Mutational analysis of a nanobody designed against nitrate reductase

The target was nitrate reductase from Pseudomonadota, with the sequence: MLKTTSRNAGKIEAVRQIKDWTRERFGLDDEVPVMVAEVACGLPGCPPIETIVTFWTAPETRHAFKAFKPATDVTVDDLPPSWMKNAIISDRDDLSCC

The starting nanobody had the sequence: EVQLVESGGGLVQAGDSLRLSCTASGRLSSNDAVAWFRQAPGKEREFVSVIFLGNGRTDYADSVRGRFSISADSAKNTVYLQMNSLKPEDTAVYYCAVTPIFRSGGGYYFKKEFHWGQGTQVTVSS

Predicted complex (target, then binder):
Amino acid sequence: MLKTTSRNAGKIEAVRQIKDWTRERFGLDDEVPVMVAEVACGLPGCPPIETIVTFWTAPETRHAFKAFKPATDVTVDDLPPSWMKNAIISDRDDLSCC
Amino acid sequence: EVQLVESGGGLVQAGDSLRLSCTASGRLSSNDAVAWFRQAPGKEREFVSVIFLGNGRTDYADSVRGRFSISADSAKNTVYLQMNSLKPEDTAVYYCAVTPIFRSGGGYYFKKEFHWGQGTQVTVSS
């Protein structure tokens, strides 16, 4: 019997969908790297899983936004509006939660 | 709570310039974005321009890029929209809005919390 859980399949599809929404929202062509990651958080009062989305419009230009929910719960309405593209630039690779 | 007052609207001819002002009643934070939106009769409110007070970056809708310029004067707690080469299609009520931008770890979180001004009418005749 294959040991693929339904949660792994759902997460893979959710990640793909978030990448697609991100490319559409911010006008990203196929060569722009887009990464979606879940970050676990054990802190009291914080969501146990957060989703961070990162893309690079140039080698030194890192954009990043997050939603305080697992990737499978992210909707298109969780994305920042297109006009915030230049507000979400961060050169910090800090994965701290909450 | 921040209150915003727009001014500088009016009736002008195509090709003219106007400068809109947006003055905040409370101190604007380096965590704030200040944006201009506009709404023509029978249309939805649309984005025009934004300035991010924390890093000084600006952005513009394609329809106004190269003609409009946004700037801030922190001493006067005021954001300006310089509108050059005005066209009849720029006719609208112009709204100023403030929204905070939150940093969380290595990413940003947007809460969709806007504080809006009352609007100022700009009318461009041909």

All structures and effects described here came from computational prediction, and none was confirmed by experiment.

The first step introduced F110Y in CDR3, where the binder's Phe110 lay against target Pro80, Pro81 and Met84. The main finding was that the mutation strengthened the predicted interaction, and the variant became the current lead. Tyr110 kept the same partners. Elsewhere, binder Lys112 gained a salt bridge to target Asp77 and binder Asp59 a hydrogen bond to target Asn86, while some packing on Asn86 and a bond from binder Tyr108 to target Ile89 disappeared. The new hydroxyl had no evident partner, so the benefit may have been indirect.

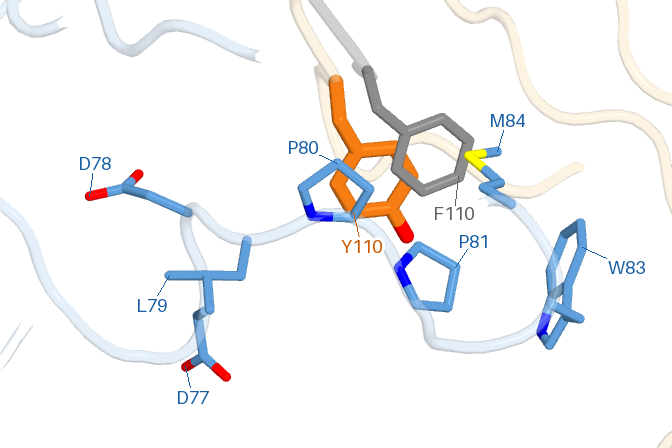
F110Y is shown near target Pro80, Pro81 and Met84, with the old side chain in gray, the new one in orange and target residues in blue. In every panel, a dashed line is a polar contact in that particular model; the discussion ignores those that don't recur across predictions.

Y110R next replaced the ring resting on those prolines and the methionine with a flexible, charged side chain. In the current lead, this mutation seemed highly unfavorable to predicted binding and was discarded. Arg110 only grazed target Phe68, the binder shifted on the target, and the salt bridge to target Asp77 broke. The nonpolar patch probably needed a broad ring to cover it.

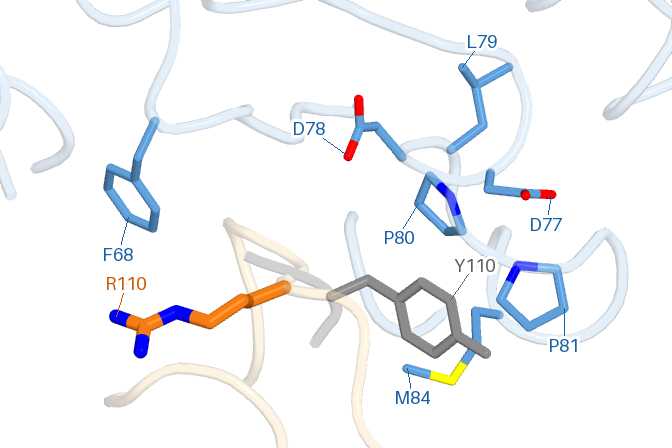
Y110R is shown with target Phe68, Pro80, Pro81 and Met84.

S104Y altered a CDR3 serine that hydrogen-bonded to target Lys66 through both backbone and side chain, and also to the backbone of target Cys98. Bearing this mutation, the binder was predicted to bind with about the same strength, and serine was retained. Tyr104 kept the backbone bond and lay against target Lys66, Phe68 and Cys98, so added packing may have offset the lost side-chain bonds.

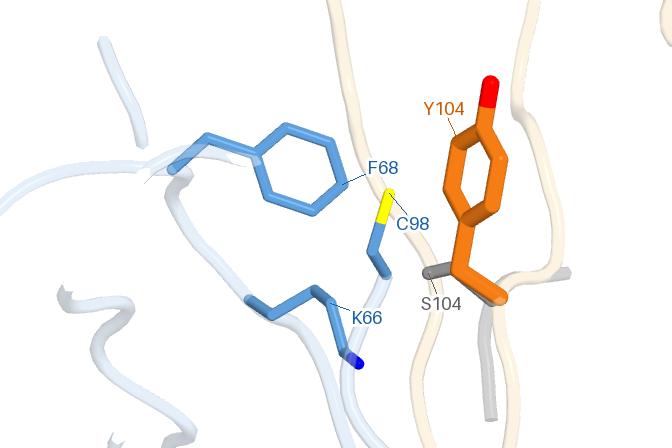
S104Y is shown with target Lys66, Phe68 and Cys98.

In CDR2, F52Y added a hydroxyl to a ring that touched target Met84 and Ala87. The mutation probably left the binder less tightly bound, according to the prediction, and was not kept. Tyr52 retained both contacts and formed a hydrogen bond to the backbone of target Trp83, but binder Arg57 lost contact with target Ile89. The new bond may not have repaid the cost of accommodating a longer side chain.

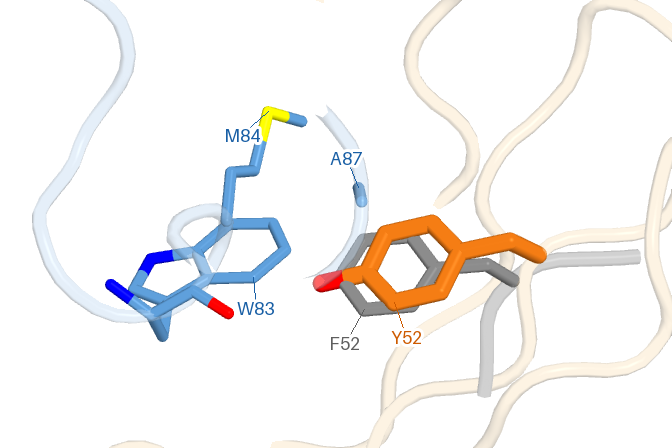
F52Y is shown beside target Trp83, Met84 and Ala87.

Y108F removed the hydroxyl from a CDR3 tyrosine whose backbone paired with the target strand at Ala64 and Lys66 and whose side chain met target Ile88. It appeared to impair modelled binding and was set aside. Phe108 preserved these contacts and also reached target Ser90, although the salt bridge from binder Lys112 to target Asp77 was lost. The local contacts did not explain the preference for tyrosine.

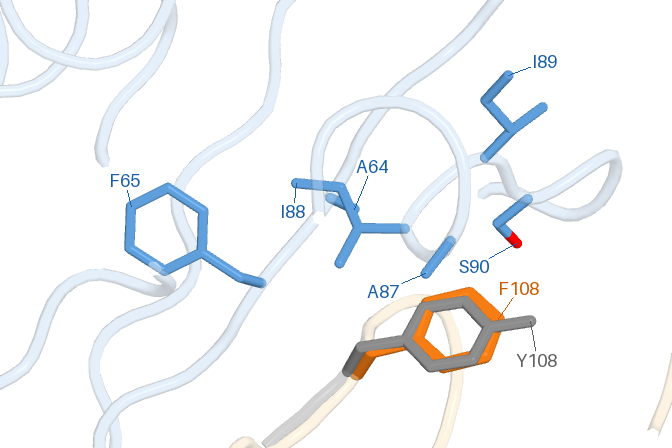
Y108F is shown with target Ala64, Ile88, Ile89 and Ser90.

A35Y enlarged a CDR1 alanine that sat against target Trp83. After this mutation, the binder was predicted to hold the target far more loosely than the current lead, which remained in place. Tyr35 found no stable partner, and binder Val50 and Phe52 lost their respective contacts with target Trp83 and Met84. The large ring probably crowded the surface that received the tryptophan.

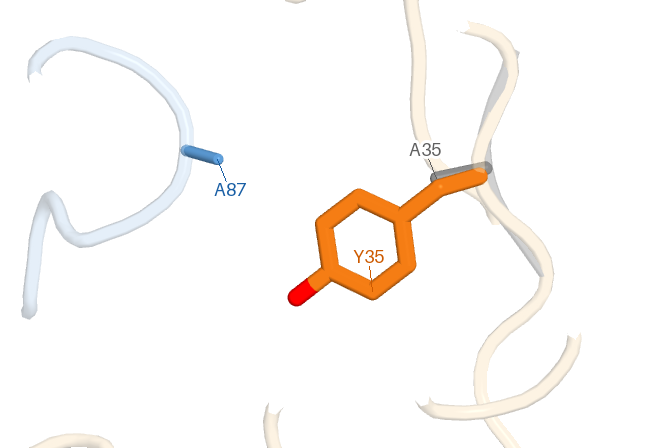
A35Y is shown with target Ala87, the earlier binder being superimposed on the new pose.

G106R placed a long side chain on a CDR3 glycine whose backbone bonded to target Arg62 and Asp94. The essential result was that the predicted interaction was left much as it was, and the mutation was not adopted. Arg106 touched target Ile52, Asp94 and Leu95 and kept the bond to Arg62, but lost the backbone bond to Asp94, which suggested an even exchange.

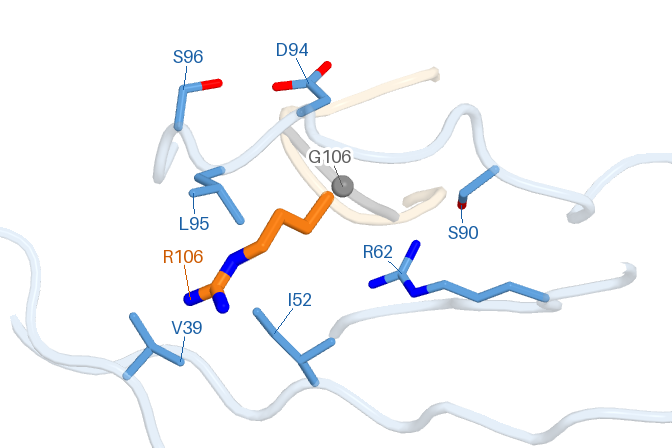
G106R is shown among target Ile52, Arg62, Asp94 and Leu95.

Y108R returned to the binder tyrosine that paired with the target strand and leaned on target Ile88. Placed in the current lead, it seemed strongly unfavorable to computed binding and was dropped. Arg108 maintained the backbone pairing, bonded to the backbone of target Ile89 and touched target Ser90, but the Ile88 contact and the salt bridge to target Asp77 were gone. Polar contacts apparently could not substitute for the aromatic ring.

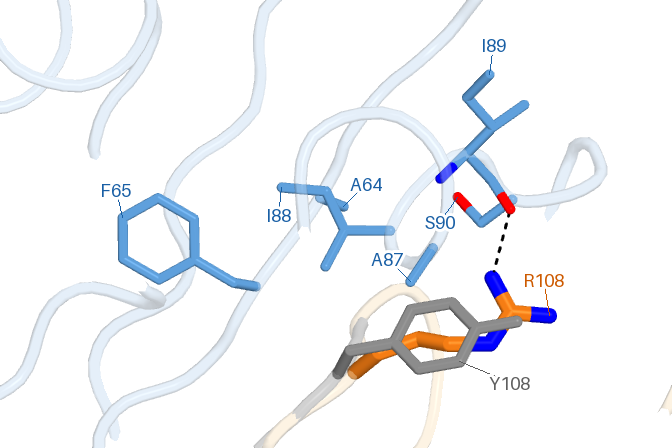
Y108R is shown with target Ala64, Ile88, Ile89 and Ser90.

Y108V exchanged the same tyrosine, beside target Ile88, for a small, branched hydrophobic residue. With this substitution, the binder was expected to bind far less strongly, so tyrosine stayed. Val108 still paired with the strand and touched Ile88, yet binder Ala35 lost contact with target Trp83 and binder Asp59 lost its bond to target Asn86. New bonds to target Ala87 and Ser90 did not appear to compensate. Together, the three replacements suggested that both the ring and its hydroxyl mattered.

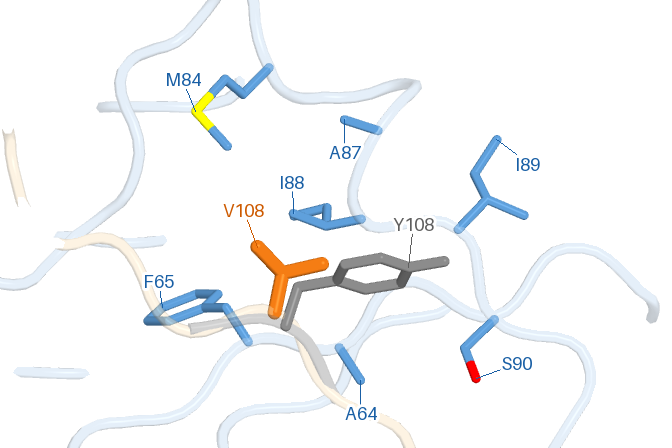
Y108V is shown near target Ala64, Phe65, Ala87 and Ile88.

S104G removed the binder side chain that bonded to target Lys66 and Cys98. Judging from the prediction, this probably left binding just as tight, and the current lead was unchanged. Gly104 made only marginal contact, and binder Gly106 lost its bond to target Asp94. However, binder Gly105 formed backbone bonds to Lys66 and Cys98, so the flexible loop seemed able to replace what the serine had supplied.

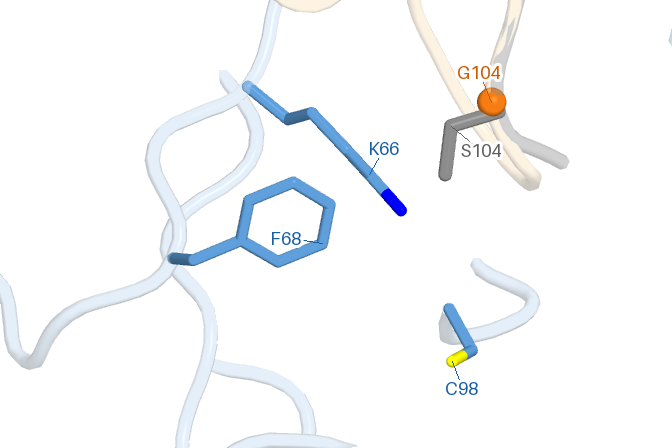
S104G is shown with target Lys66, Phe68 and Cys98.

Y109V shortened a CDR3 residue whose ring rested on target Phe68. The mutation appeared to improve predicted binding and was carried forward. Val109 contacted both Lys66 and Phe68 of the target, while binder Phe102 gained packing against Phe68 and binder Lys112 against target Asp77. Valine favors an extended backbone, which may have suited the position next to the strand pairing, and its smaller size may have let neighboring residues settle closer.

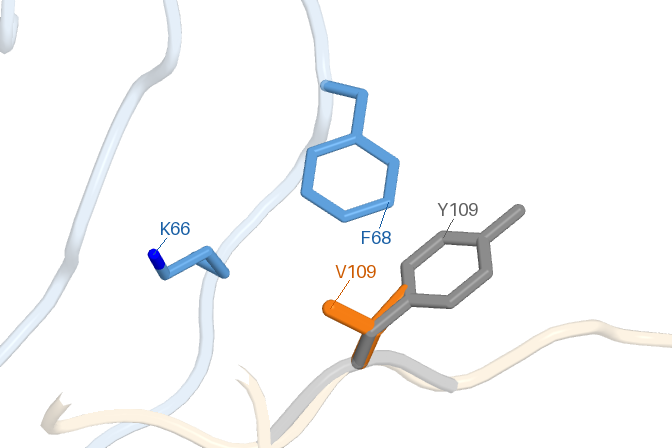
Y109V is shown beside target Lys66 and Phe68.

F52H put a smaller, polar ring in place of the CDR2 phenylalanine touching target Met84 and Ala87. After this mutation, the modelled binder held the target more tightly than the current lead did, and it took over that role. His52 touched only Ala87, but binder Arg57 also reached that residue and binder Ile101 reached target Pro80. The backbone of binder Thr58 bonded to target Asn86, replacing bonds from binder Arg57 and Asp59. Considered alongside F52Y, this suggested that a compact ring let CDR2 fit better against the target helix.

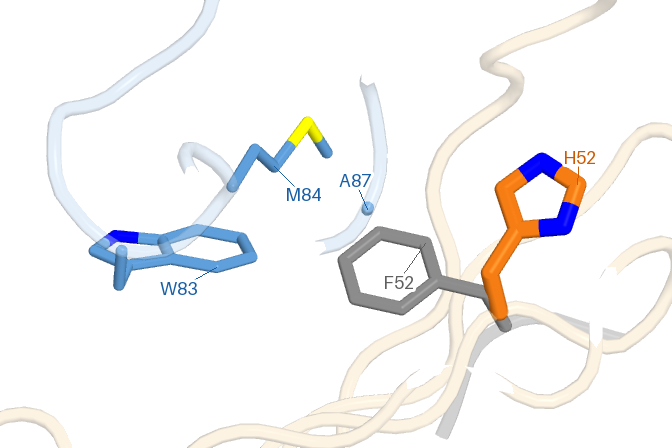
F52H is shown with target Trp83, Met84 and Ala87.

S104P replaced the binder serine that bonded to target Lys66 and Cys98 and by now also touched target Phe68. The central observation was a large weakening of the predicted interaction, and the mutation was rejected. Pro104 lay against all three residues but hydrogen-bonded to none. Backbone bonds to target Asn86 and Asp94 also vanished, although binder Arg103 gained a salt bridge to Asp94. Since tyrosine and glycine had been tolerated, the likely cause was proline's rigid backbone and lack of an amide hydrogen.

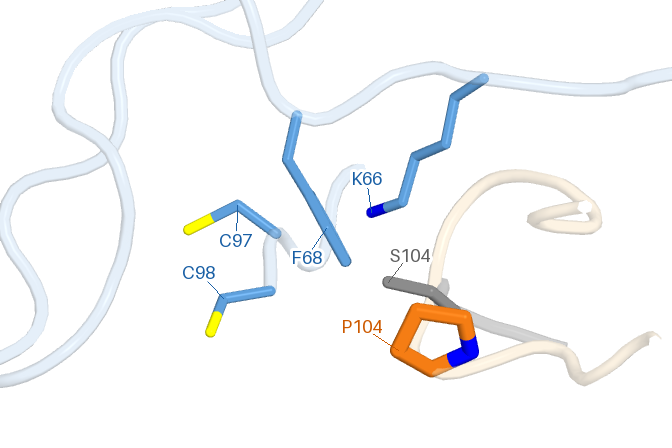
S104P is shown near target Lys66, Phe68, Cys97 and Cys98.

R103Y removed a positive charge in CDR3 that lay against the similarly charged target Arg92. In the current lead, the change seemed inconsequential for predicted binding and was not retained. Tyr103 touched target Ser90 instead, while binder Ser104 lost its packing on target Lys66 and Phe68 and binder Gly105 gained a bond to Lys66. Any relief of repulsion may have been cancelled by the lost packing.

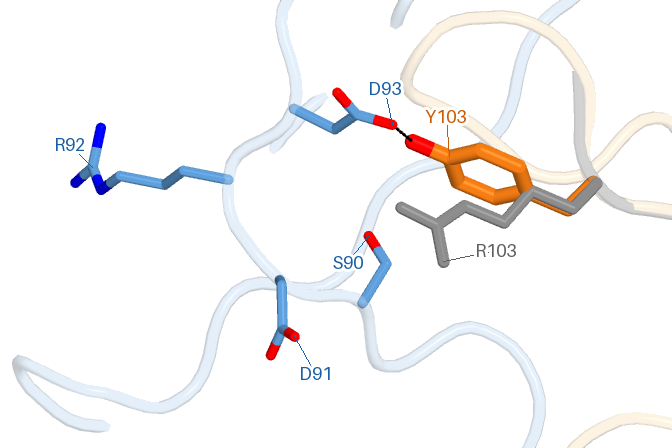
R103Y is shown with target Ser90, Asp91, Arg92 and Asp93.

Y110W enlarged the binder ring that now covered target Leu79, Pro80, Pro81 and Met84. Carrying tryptophan, the binder had essentially unchanged computed affinity, and tyrosine was kept. Trp110 covered the same residues, while binder Lys112 moved its salt bridge from target Asp77 to Asp78 and binder Ile101 lost contact with target Pro80. The patch apparently accepted a larger ring without rewarding it.

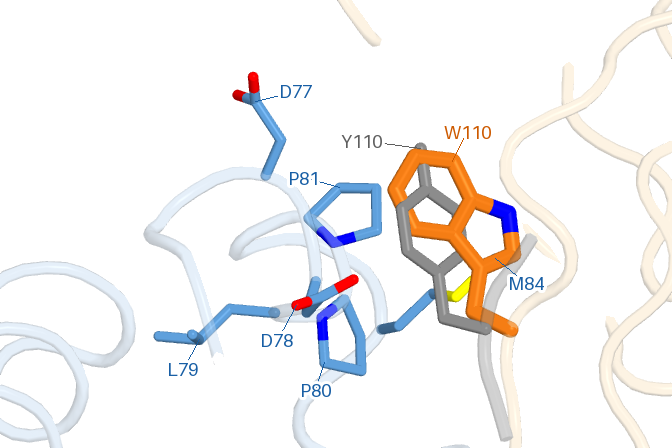
Y110W is shown against target Leu79, Pro80, Pro81 and Met84.

G107S added a small side chain to a CDR3 glycine that only brushed target Ile52, Ala64 and Phe65. The mutation probably left the modelled complex about as tight as before, and it was not carried forward. Ser107 packed against target Ala64, Phe65 and Lys66, but binder Ser104 ceased to pack against Lys66, so one contact may simply have displaced another.

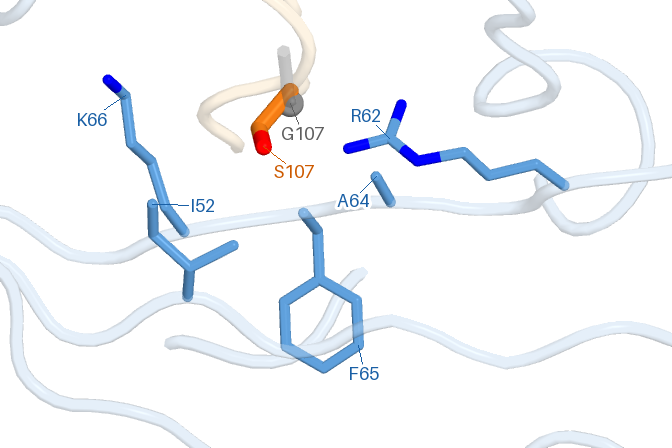
G107S is shown with target Ile52, Ala64, Phe65 and Lys66.

Y110F restored the original residue where the binder's tyrosine lay on target Leu79, Pro80, Pro81 and Met84. The reversion appeared to have no appreciable effect on predicted binding, and Tyr110 remained. Phe110 made the same contacts, with no changes elsewhere. The advantage of tyrosine in the first step may therefore have depended on the surrounding sequence, and with Val109 and His52 present an aromatic ring seemed sufficient.

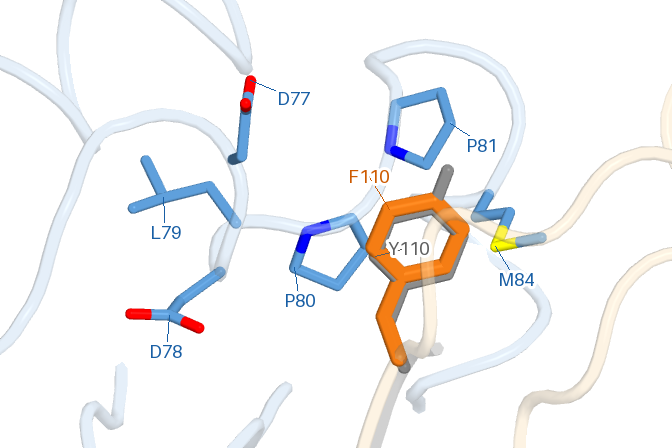
Y110F is shown with target Leu79, Pro80, Pro81 and Met84.

F102Y added a hydroxyl to the CDR3 ring that rested on target Phe68. After this change, the binder was expected to hold the target about as tightly as the current lead, which was retained. Tyr102 scarcely reached Phe68, and binder Ser104 lost both its contact with that residue and its side-chain bond to target Lys66. These contacts presumably contributed little on their own.

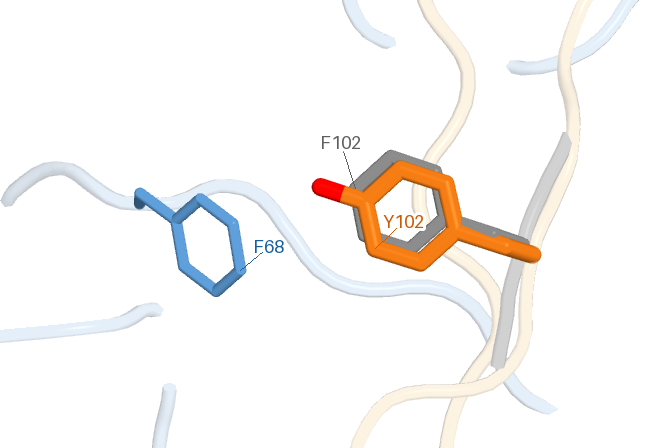
F102Y is shown beside target Phe68.

V50N introduced a polar amide in place of a CDR2 valine that touched target Trp83. The point to note was that the predicted interaction stayed about the same, and valine was kept. Asn50 still lay against Trp83, suggesting that a side chain of similar size could serve here without being hydrophobic.

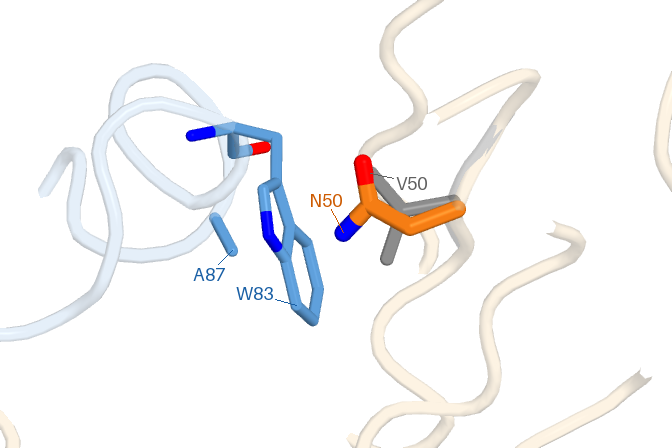
V50N is shown with target Trp83 and Ala87.

The best design overall combined F110Y, Y109V and F52H. It was predicted to bind far better than the starting nanobody, and its interface was modelled with confidence. Its sequence was: EVQLVESGGGLVQAGDSLRLSCTASGRLSSNDAVAWFRQAPGKEREFVSVIHLGNGRTDYADSVRGRFSISADSAKNTVYLQMNSLKPEDTAVYYCAVTPIFRSGGGYVYKKEFHWGQGTQVTVSS

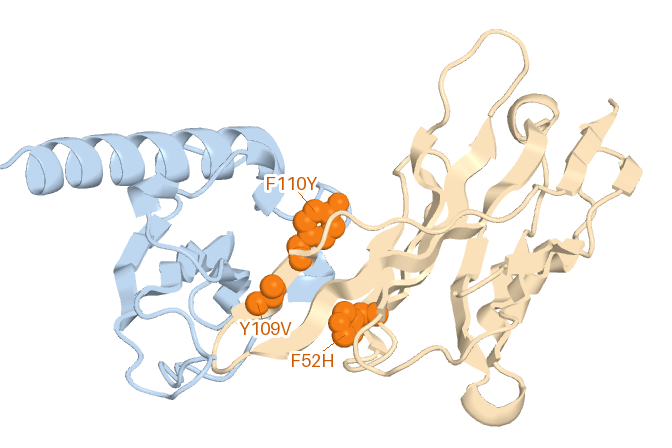
The whole final complex is shown with the target in pale blue, the binder in pale orange and the side chains changed by F52H, Y109V and F110Y as orange spheres.

Taken together, the predictions favored a binder whose CDR3 paired with the target strand at Ala64 and Lys66 and supplied two aromatic anchors. Binder position 108, against target Ile88, preferred tyrosine to every alternative tried, whereas position 110 could cover target Leu79, Pro80, Pro81 and Met84 with tyrosine, phenylalanine or tryptophan. Smaller residues were favored at two other binder sites, namely valine at 109 beside target Lys66 and Phe68, and histidine at 52 beside target Ala87. Target Trp83 was received by binder Ala35, Phe37, Phe47, Val50 and Phe114, and the salt bridge from binder Lys112 to target Asp77 was present in every improved lead.

The changes tried at binder positions 50, 102, 103, 106 and 107 made little predicted difference, as did tyrosine or glycine at 104. The predictions disfavored a bulky residue at 35, tyrosine at 52, proline at 104 and loss of the ring at 108 or 110. Several disfavored variants gained hydrogen bonds, so preserving aromatic packing and backbone fit appeared to matter more on this target than adding polar contacts.